The target, a DUF3253 domain-containing protein from Aquiflexum gelatinilyticum: MANFPDSENPNILTLAIMEMCRVRKGEEFRPEDVVKWLFPESWEYFVEDVHAAMDDLQKKGKIEVLENGEPVCSEGFANADLRIRSKS

The starting antibody Fv, numbered sequentially along each chain: VH: DVQLKQSGPGLVQPSQSLSITCTVSGFSVTYDSDHWVRQSPGKGLEWLGVIDYLGDTAYNAAFISRLTISKDNSKSQVFFKMNSLQANDTGIYYCGRSIFGIAISYWGQGTSVTVSS VL: DIQMTQTTSSLSASLGDRVTISCRASQDIDKNLNWYQQKPDGTVKLLIYYTDNLQSGVPSRFSGSGSGTDYSLTISNLEQEDIATYFCQQSYSSPYTFGGGTKLEIK

Backbone model:
């Protein structure tokens, strides 16, 4: 599992989630779509990392996370089929 | 402010190898991917392959048997090597950098390659 | 492989004109469509990514549209510097194929 630097600069996964929000203009997308976008050959290695970045952004109030079209709390995310949408 | 500078030979003999180095300078996000694209009279622009920051590659299947893309992050260099060149490999070879996804945001100046018959 | 078709290989227009260049994919590419400009000296730059997102530094007279299999690049108020060949590229699946290009000339 790859580790990305943090603290002083946002990691690439955080930046990529926010950019996909901008590019998709309010359309929802899966966290896996982000890593497929960045690392199409190796995306599977980053699935846990992008879910962690998603969870962090949600806790900071930067994005919405949806399950079956409904907003959910980030606590206890498991193997759910989750979607990301920008906050308007 | 990102610049890609290419070096390599302009004339190649049939069945020889082509090597091009792409040196990247200027400010950039540290997790970029680097692509190679060629332009030929018979086939226009062809995407050849990509290498990400971690060194993982994807290749156009038509070239995978004879193409190797590699990089040296400490020197900000990306390397292109293609074996067994033939006349129809004549063209202009570009390196390029994408920041997010596949869209190639920055392009090298191109390397004109002629394979004499 | 996904085939990208630009049926117009060459186009002539006058300064100040509005020009539309078409690009069609052999399958739905879900807006994963980029546009590039190649100047006569061989210089290439990205104009538009993901159908309609303008790359930084590109004049606002360039715009993109489309969905599914059909996409366009529009140049309004054509200027002399717009003499170039324009290529679309799908970024949906590898290999990330290009259209054949549309050469724009100003008469």
């Amino acid at each position: 599992m790859a580790n990305f630097p943090d603290s002083e600069n946002p990691n690439i996964l955080t930046l990529a989630i926010m950019e996909m929000c901008r590019v998709r203009k309010g359309e929802e997308f899966r966290p896996e779509d982000v890593v497929k976008w960045l690392f199409p050959e190796s995306w599977e290695y980053f699935v846990e990392d992008v879910h962690a970045a998603m969870d962090d952004l949600q806790k900071k109030g930067k994005i919405e996370v949806l399950e079956n079209g409904e907003p959910v709390c980030s606590e206890g995310f498991a193997n759910a089929d989750l979607r990301i949408r920008s906050k308007s | 402010d990102v610049q890609l500078k290419q070096s390599g030979p302009g004339l190649v003999q049939p069945s020889q190898s082509l090597s091009i180095t792409c040196t990247v300078s200027g400010f950039s996000v540290t997790y970029d991917s680097d692509h190679w694209v060629r332009q030929s009279p018979g086939k226009g622009l062809e995407w050849l392959g990509v290498i990400d920051y971690l060194g993982d590659t994807a290749y156009n299947a038509a070239f995978i048997s004879r193409l190797t893309i590699s990089k040296d992050n400490s020197k900000s260099q990306v390397f292109f090597k293609m074996n067994s060149l033939q006349a129809n490999d004549t063209g202009i070879y570009y390196c390029g950098r994408s920041i997010f996804g596949i869209a190639i945001s920055y392009w090298g100046q191109g390397t004109s390659v002629t394979v004499s018959s | 492989d996904i085939q990208m078709t630009q049926t117009t290989s060459s186009l002539s227009a006058s300064l100040g004109d509005r020009v539309t260049i078409s690009c069609r994919a052999s399958q739905d590419i879900d807006k994963n469509l980029n546009w590039y400009q190649q100047k006569p000296d061989g210089t290439v730059k990205l104009l538009i990514y993901y159908t309609d997102n303008l790359q930084s530094g590109v004049p606002s007279r360039f715009s993109g549209s489309g969905s599914g299999t059909d996409y366009s690049l529009t140049i309004s108020n054509l200027e002399q510097e717009d003499i170039a060949t324009y290529f679309c590229q799908q970024s949906y699946s590898s290999p990330y194929t290009f259209g054949g290009g549309t050469k724009l000339e100003i008469k």

The site on the target had a hydrophobic middle, where helical residues Ile12, Leu15, Ala16, Trp37 and Leu38 met the binder's heavy Phe100. On one side, the light chain faced target Val23 and its charged neighbours Glu19, Arg22, Arg24, Lys25 and Glu27. On the other, heavy CDR-H2 faced the target loop from Phe39 to Ser42, along with Phe46. All structures and outcomes here were computed, and none was measured experimentally.

In the model, heavy p.Ile104Met appeared to leave the binder no better or worse at binding. Neither isoleucine nor the more flexible methionine made a lasting contact with the target from this CDR-H3 position. The starting design remained the template, the best design so far and the parent of the next mutant.

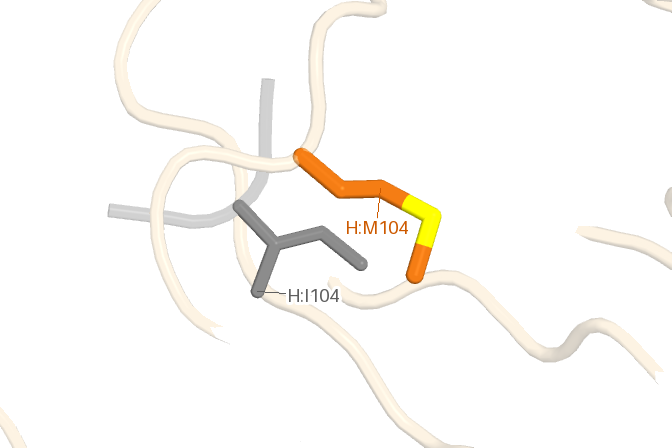
Heavy p.Ile104Met, with the old side chain gray and the new one orange; target residues, blue in close-ups, are too distant to appear. Throughout, dashed lines are the polar contacts of just the one model drawn; the description keeps to bonds found in a majority of the models.

Relative to the template, light p.Asn32Asp strengthened the predicted association and was carried forward. This CDR-L1 residue had no stable contact with the target before or after, so the contacts do not explain the gain. A longer-range attraction to the target's basic residues is one possibility.

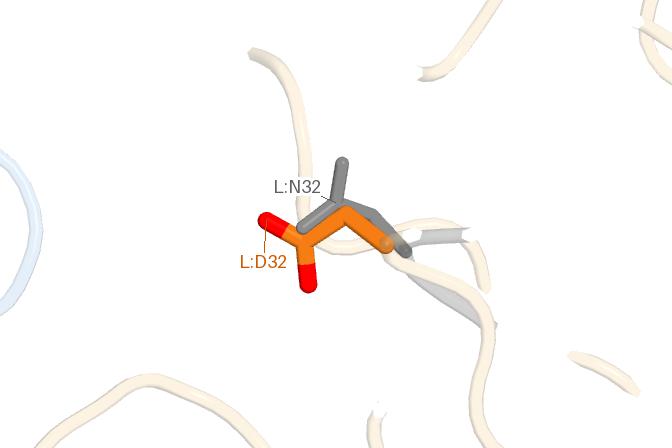
Light p.Asn32Asp, with no target residue near enough to draw.

For the heavy p.Ile102Leu mutant, computed binding was about on a par with the template, which stayed as it was. In CDR-H3, isoleucine had grazed target Pro40, and leucine grazed both Trp37 and Pro40. Moving the branch point left the contact marginal.

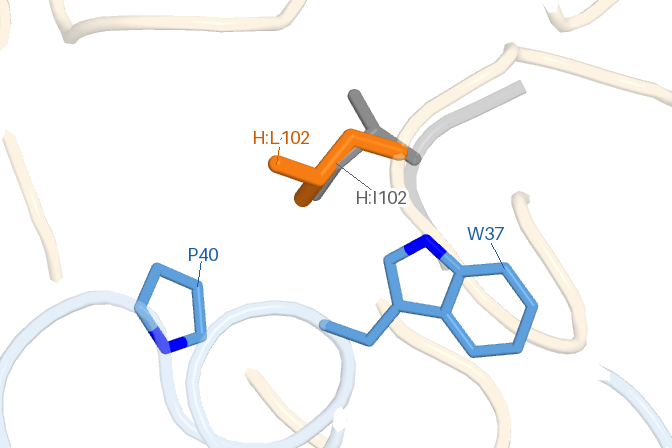
Heavy p.Ile102Leu beside target Trp37 and Pro40.

With heavy p.Ala58Leu, predicted binding rose, and the mutant became the template. The alanine in CDR-H2 had only just reached target Pro40 and Glu41, whereas leucine packed against both. The longer side chain probably filled spare room over the proline ring and the aliphatic part of the glutamate.

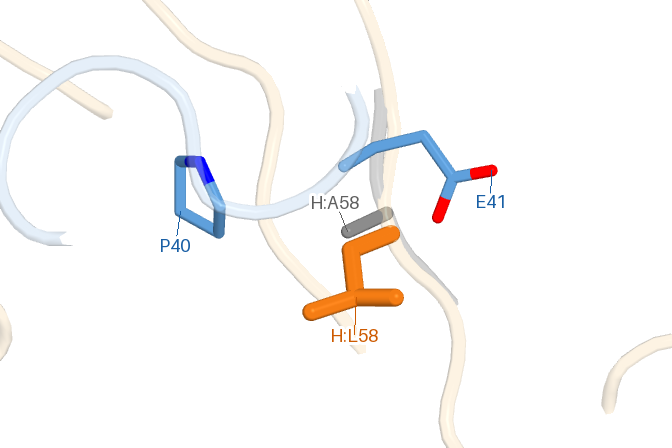
Heavy p.Ala58Leu beside target Pro40 and Glu41.

As modelled, heavy p.Tyr31Arg left the binder far worse at binding. Arginine lay against target Ile12 as the CDR-H1 tyrosine had, but heavy Tyr53 lost its packing on that residue, and heavy Leu58 came away from target Pro40. A flexible, charged side chain may have suited this hydrophobic surface poorly and unsettled the neighbouring loop.

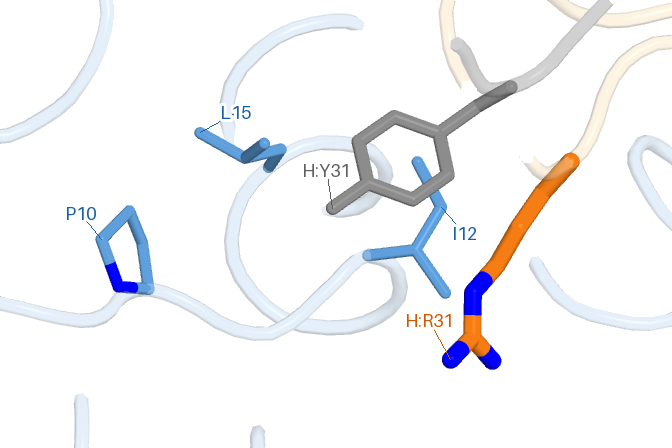
Heavy p.Tyr31Arg with target Pro10, Ile12 and Leu15.

Compared with the template, light p.Asp52Val greatly weakened the predicted association. The aspartate in CDR-L2 had formed a salt bridge with target Lys25, and the mutant could not be placed on the target with confidence. Valine has no charge to offer a lysine, which was the likely problem.

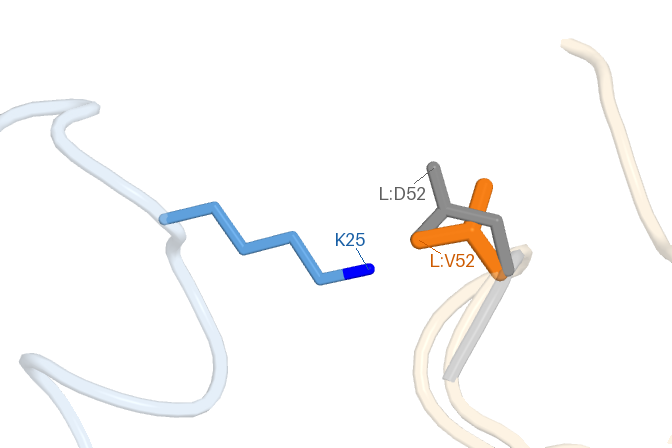
Light p.Asp52Val laid onto the template's pose, with target Lys25.

The computed result for heavy p.Ile102Trp was a loss of binding relative to the template. Where isoleucine had brushed target Pro40, tryptophan packed against Glu19, Val23 and Trp37, so more contact did not mean a better design. Since leucine had been tolerated, bulk may have been the trouble, with the indole crowding a surface already used by heavy Phe100 and the light chain.

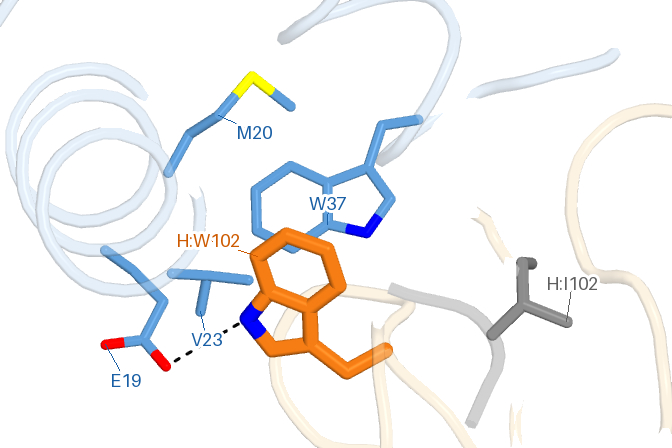
Heavy p.Ile102Trp with target Glu19, Met20, Val23 and Trp37, the old binder laid onto the new pose.

Given light p.Lys31Gln, predicted binding dropped steeply. The CDR-L1 lysine had paired with target Glu27, and with glutamine no reliable pose emerged. Glutamine is long and polar but neutral, which suggests that the positive charge mattered.

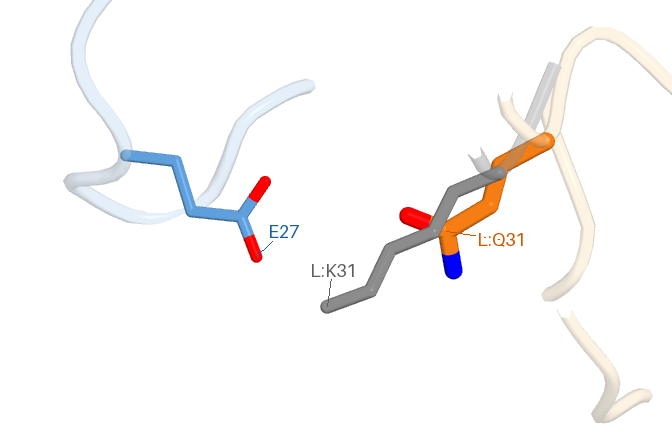
Light p.Lys31Gln beside target Glu27.

In the model, light p.Asp52Ser appeared to make the binder much worse at binding. The template's salt bridge to target Lys25 gave way to an uncertain pose. A small polar residue seemed no more able than valine to stand in for the carboxylate.

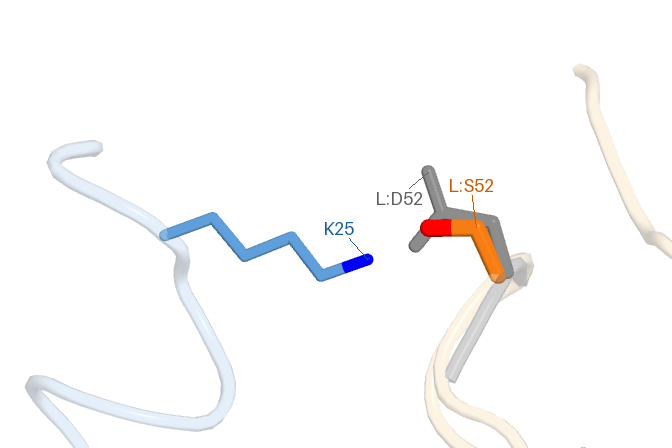
Light p.Asp52Ser beside target Lys25.

Against the template, light p.Asp52Thr weakened the computed association. Threonine lost the bridge to target Lys25 and found no steady partner, and the binder shifted. Heavy Tyr31 gained packing on target Ala16 and Glu19 and a backbone hydrogen bond to Trp37. Meanwhile heavy Leu54 left target Phe39 and Phe46, and heavy Asp56 lost its hydrogen bond to target Ser42. The new contacts may have softened the loss, but all three neutral replacements pointed to a need for the negative charge.

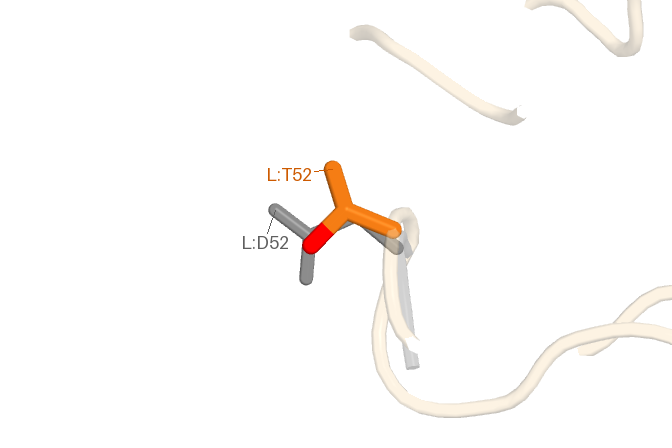
Light p.Asp52Thr, the old binder laid onto the new pose, with no target residue near enough to draw.

For heavy p.Phe100Asp, the prediction was a large loss of binding. The CDR-H3 phenylalanine had nestled among target Leu15, Ala16, Glu19, Trp37 and Leu38, while the mutant had no dependable placement. Burying a carboxylate in that hydrophobic patch, next to a glutamate, would presumably be costly.

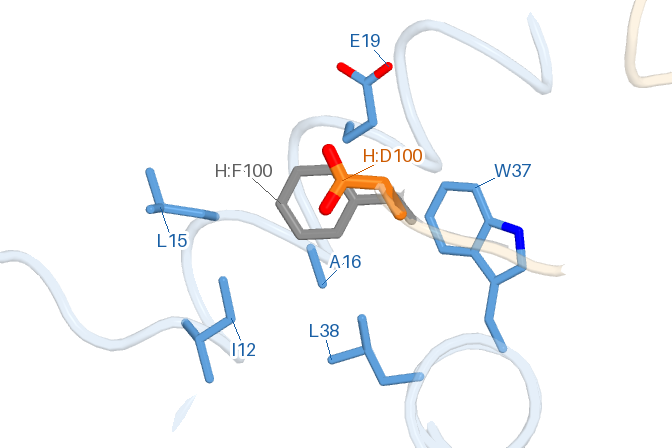
Heavy p.Phe100Asp with target Ile12, Leu15, Ala16, Glu19, Trp37 and Leu38.

With heavy p.Phe100Ile, modelled binding fell sharply. The ring's broad packing was again replaced by an uncertain pose. Hydrophobicity alone was apparently insufficient, perhaps because a shorter, β-branched side chain could not span the patch as a flat ring did.

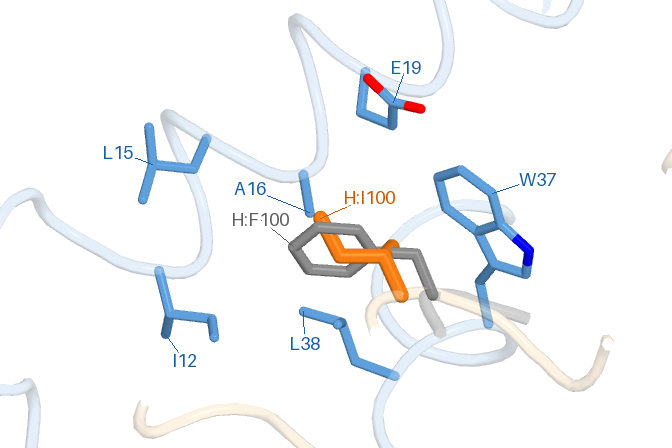
Heavy p.Phe100Ile with target Ile12, Leu15, Ala16, Glu19, Trp37 and Leu38.

Heavy p.Gly101Ser appeared, in the model, to leave the binder better at binding, and it joined the template. Glycine had made only glancing contact with target Trp37, whereas serine packed against it. The small side chain may have filled a gap or made CDR-H3 less flexible.

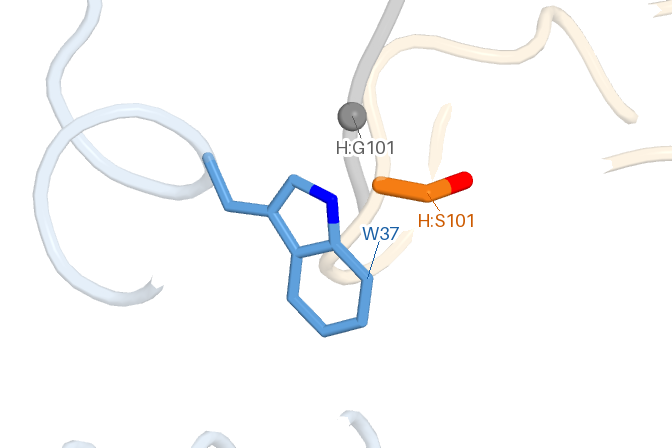
Heavy p.Gly101Ser beside target Trp37.

Relative to that template, heavy p.Tyr53Val did not appreciably alter the predicted association and was not kept. The CDR-H2 tyrosine had no persistent contact at this stage. Valine packed on target Phe39, but heavy Asp56 lost its packing on target Glu41, and the two changes may have cancelled.

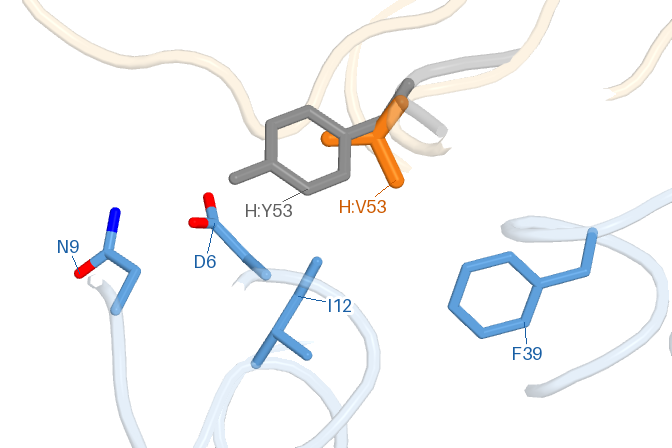
Heavy p.Tyr53Val with target Asp6, Asn9, Ile12 and Phe39.

For the heavy p.Leu54Asn mutant, computed binding came out far below the template's. Leucine in CDR-H2 had rested against target Phe39 and Phe46, and with asparagine the complex could not be modelled confidently. The two side chains are similar in size, so the likely cost was putting a polar amide against two aromatic rings.

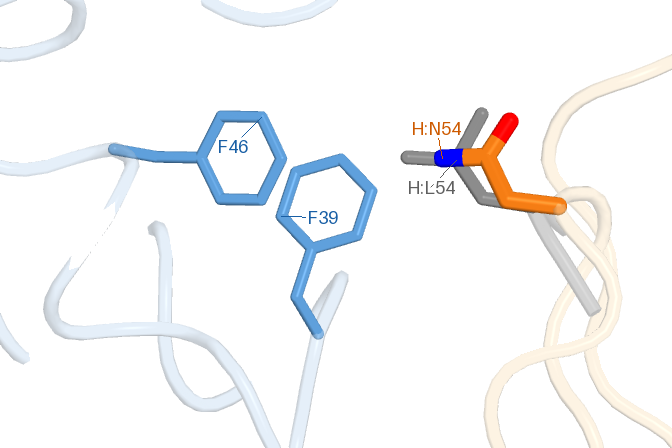
Heavy p.Leu54Asn laid onto the template's pose, with target Phe39 and Phe46.

Given light p.Asn53Asp, predicted binding dropped a long way. The CDR-L2 asparagine had packed on target Val23 and hydrogen-bonded to its backbone, while the mutant had no trustworthy pose. Aspartate keeps the shape but lacks the amide's hydrogen-bond donor, so it probably could not satisfy a backbone carbonyl, however basic the surroundings.

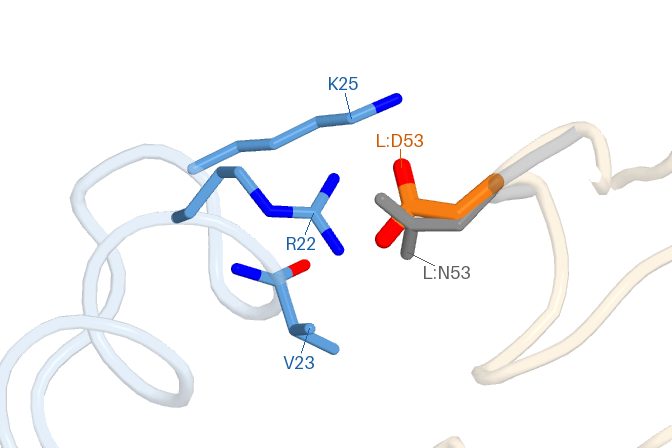
Light p.Asn53Asp laid onto the template's pose, with target Arg22, Val23 and Lys25.

As modelled, heavy p.Ser33Leu made the binder better at binding, and the mutant became the template. The CDR-H1 serine had skimmed target Leu38, whereas leucine packed on Pro40. Heavy Tyr31 also gained target Phe39, although heavy Asp56 and Ser101 lost their packing on target Glu41 and Trp37, respectively. Better hydrophobic cover of the target loop seems to have outweighed those losses.

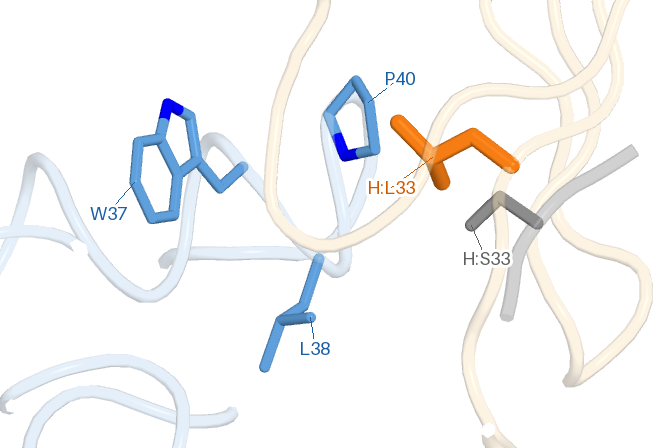
Heavy p.Ser33Leu with target Trp37, Leu38 and Pro40.

Compared with the new template, heavy p.Leu33Val weakened the predicted association, so leucine stayed. Valine packed on both target Leu38 and Pro40, where leucine had packed only on Pro40, so the contacts alone do not account for the loss. Leucine's reach and shape may simply have fitted better.

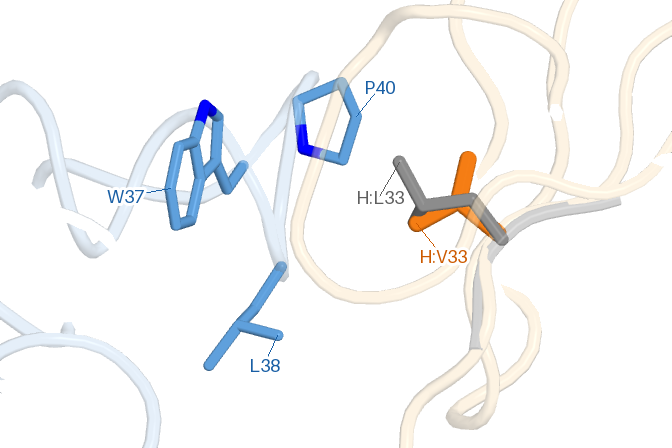
Heavy p.Leu33Val with target Trp37, Leu38 and Pro40.

The best design overall carried heavy p.Ser33Leu/p.Ala58Leu/p.Gly101Ser and light p.Asn32Asp. It was predicted to bind far better than the starting Fv, and its interface was modelled with confidence.

Its sequence: VH: DVQLKQSGPGLVQPSQSLSITCTVSGFSVTYDLDHWVRQSPGKGLEWLGVIDYLGDTLYNAAFISRLTISKDNSKSQVFFKMNSLQANDTGIYYCGRSIFSIAISYWGQGTSVTVSS VL: DIQMTQTTSSLSASLGDRVTISCRASQDIDKDLNWYQQKPDGTVKLLIYYTDNLQSGVPSRFSGSGSGTDYSLTISNLEQEDIATYFCQQSYSSPYTFGGGTKLEIK

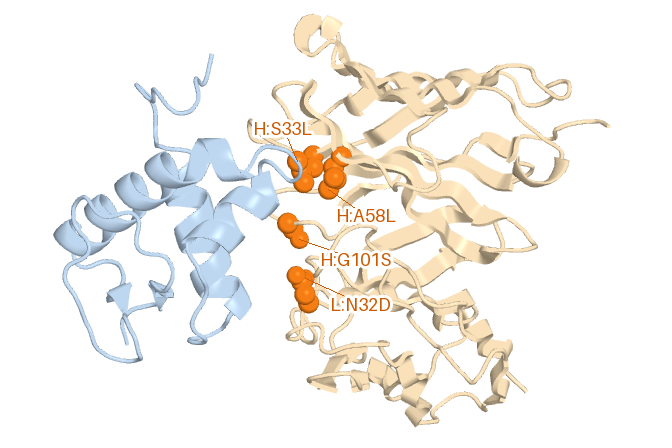
The whole final complex, with the target pale blue, the binder pale orange and the side chains that differ from the start shown as orange spheres.

For this target, the predictions favored an aromatic ring at heavy 100, covering the patch formed by target Ile12, Leu15, Ala16, Trp37 and Leu38, with heavy Tyr31 alongside on target Phe4, Ile12 and Phe39. They favored leucines at heavy 33, 54 and 58 around target Phe39, Pro40, Glu41 and Phe46. On the light chain they favored matched polar partners: Lys31 for target Glu27, Asp52 for target Lys25, and the amide of Asn53 for the backbone of target Val23. Heavy Ser101 and light Asp32 also helped, though neither had a steady contact in the final complex, while heavy 53, 102 and 104 tolerated some aliphatic substitution. The changes to avoid, by these predictions, were neutralising either salt bridge, making light 53 acidic, putting charged or polar side chains at heavy 31, 54 or 100, using a smaller β-branched residue in place of heavy Leu33 or Phe100, and adding a bulky ring at heavy 102.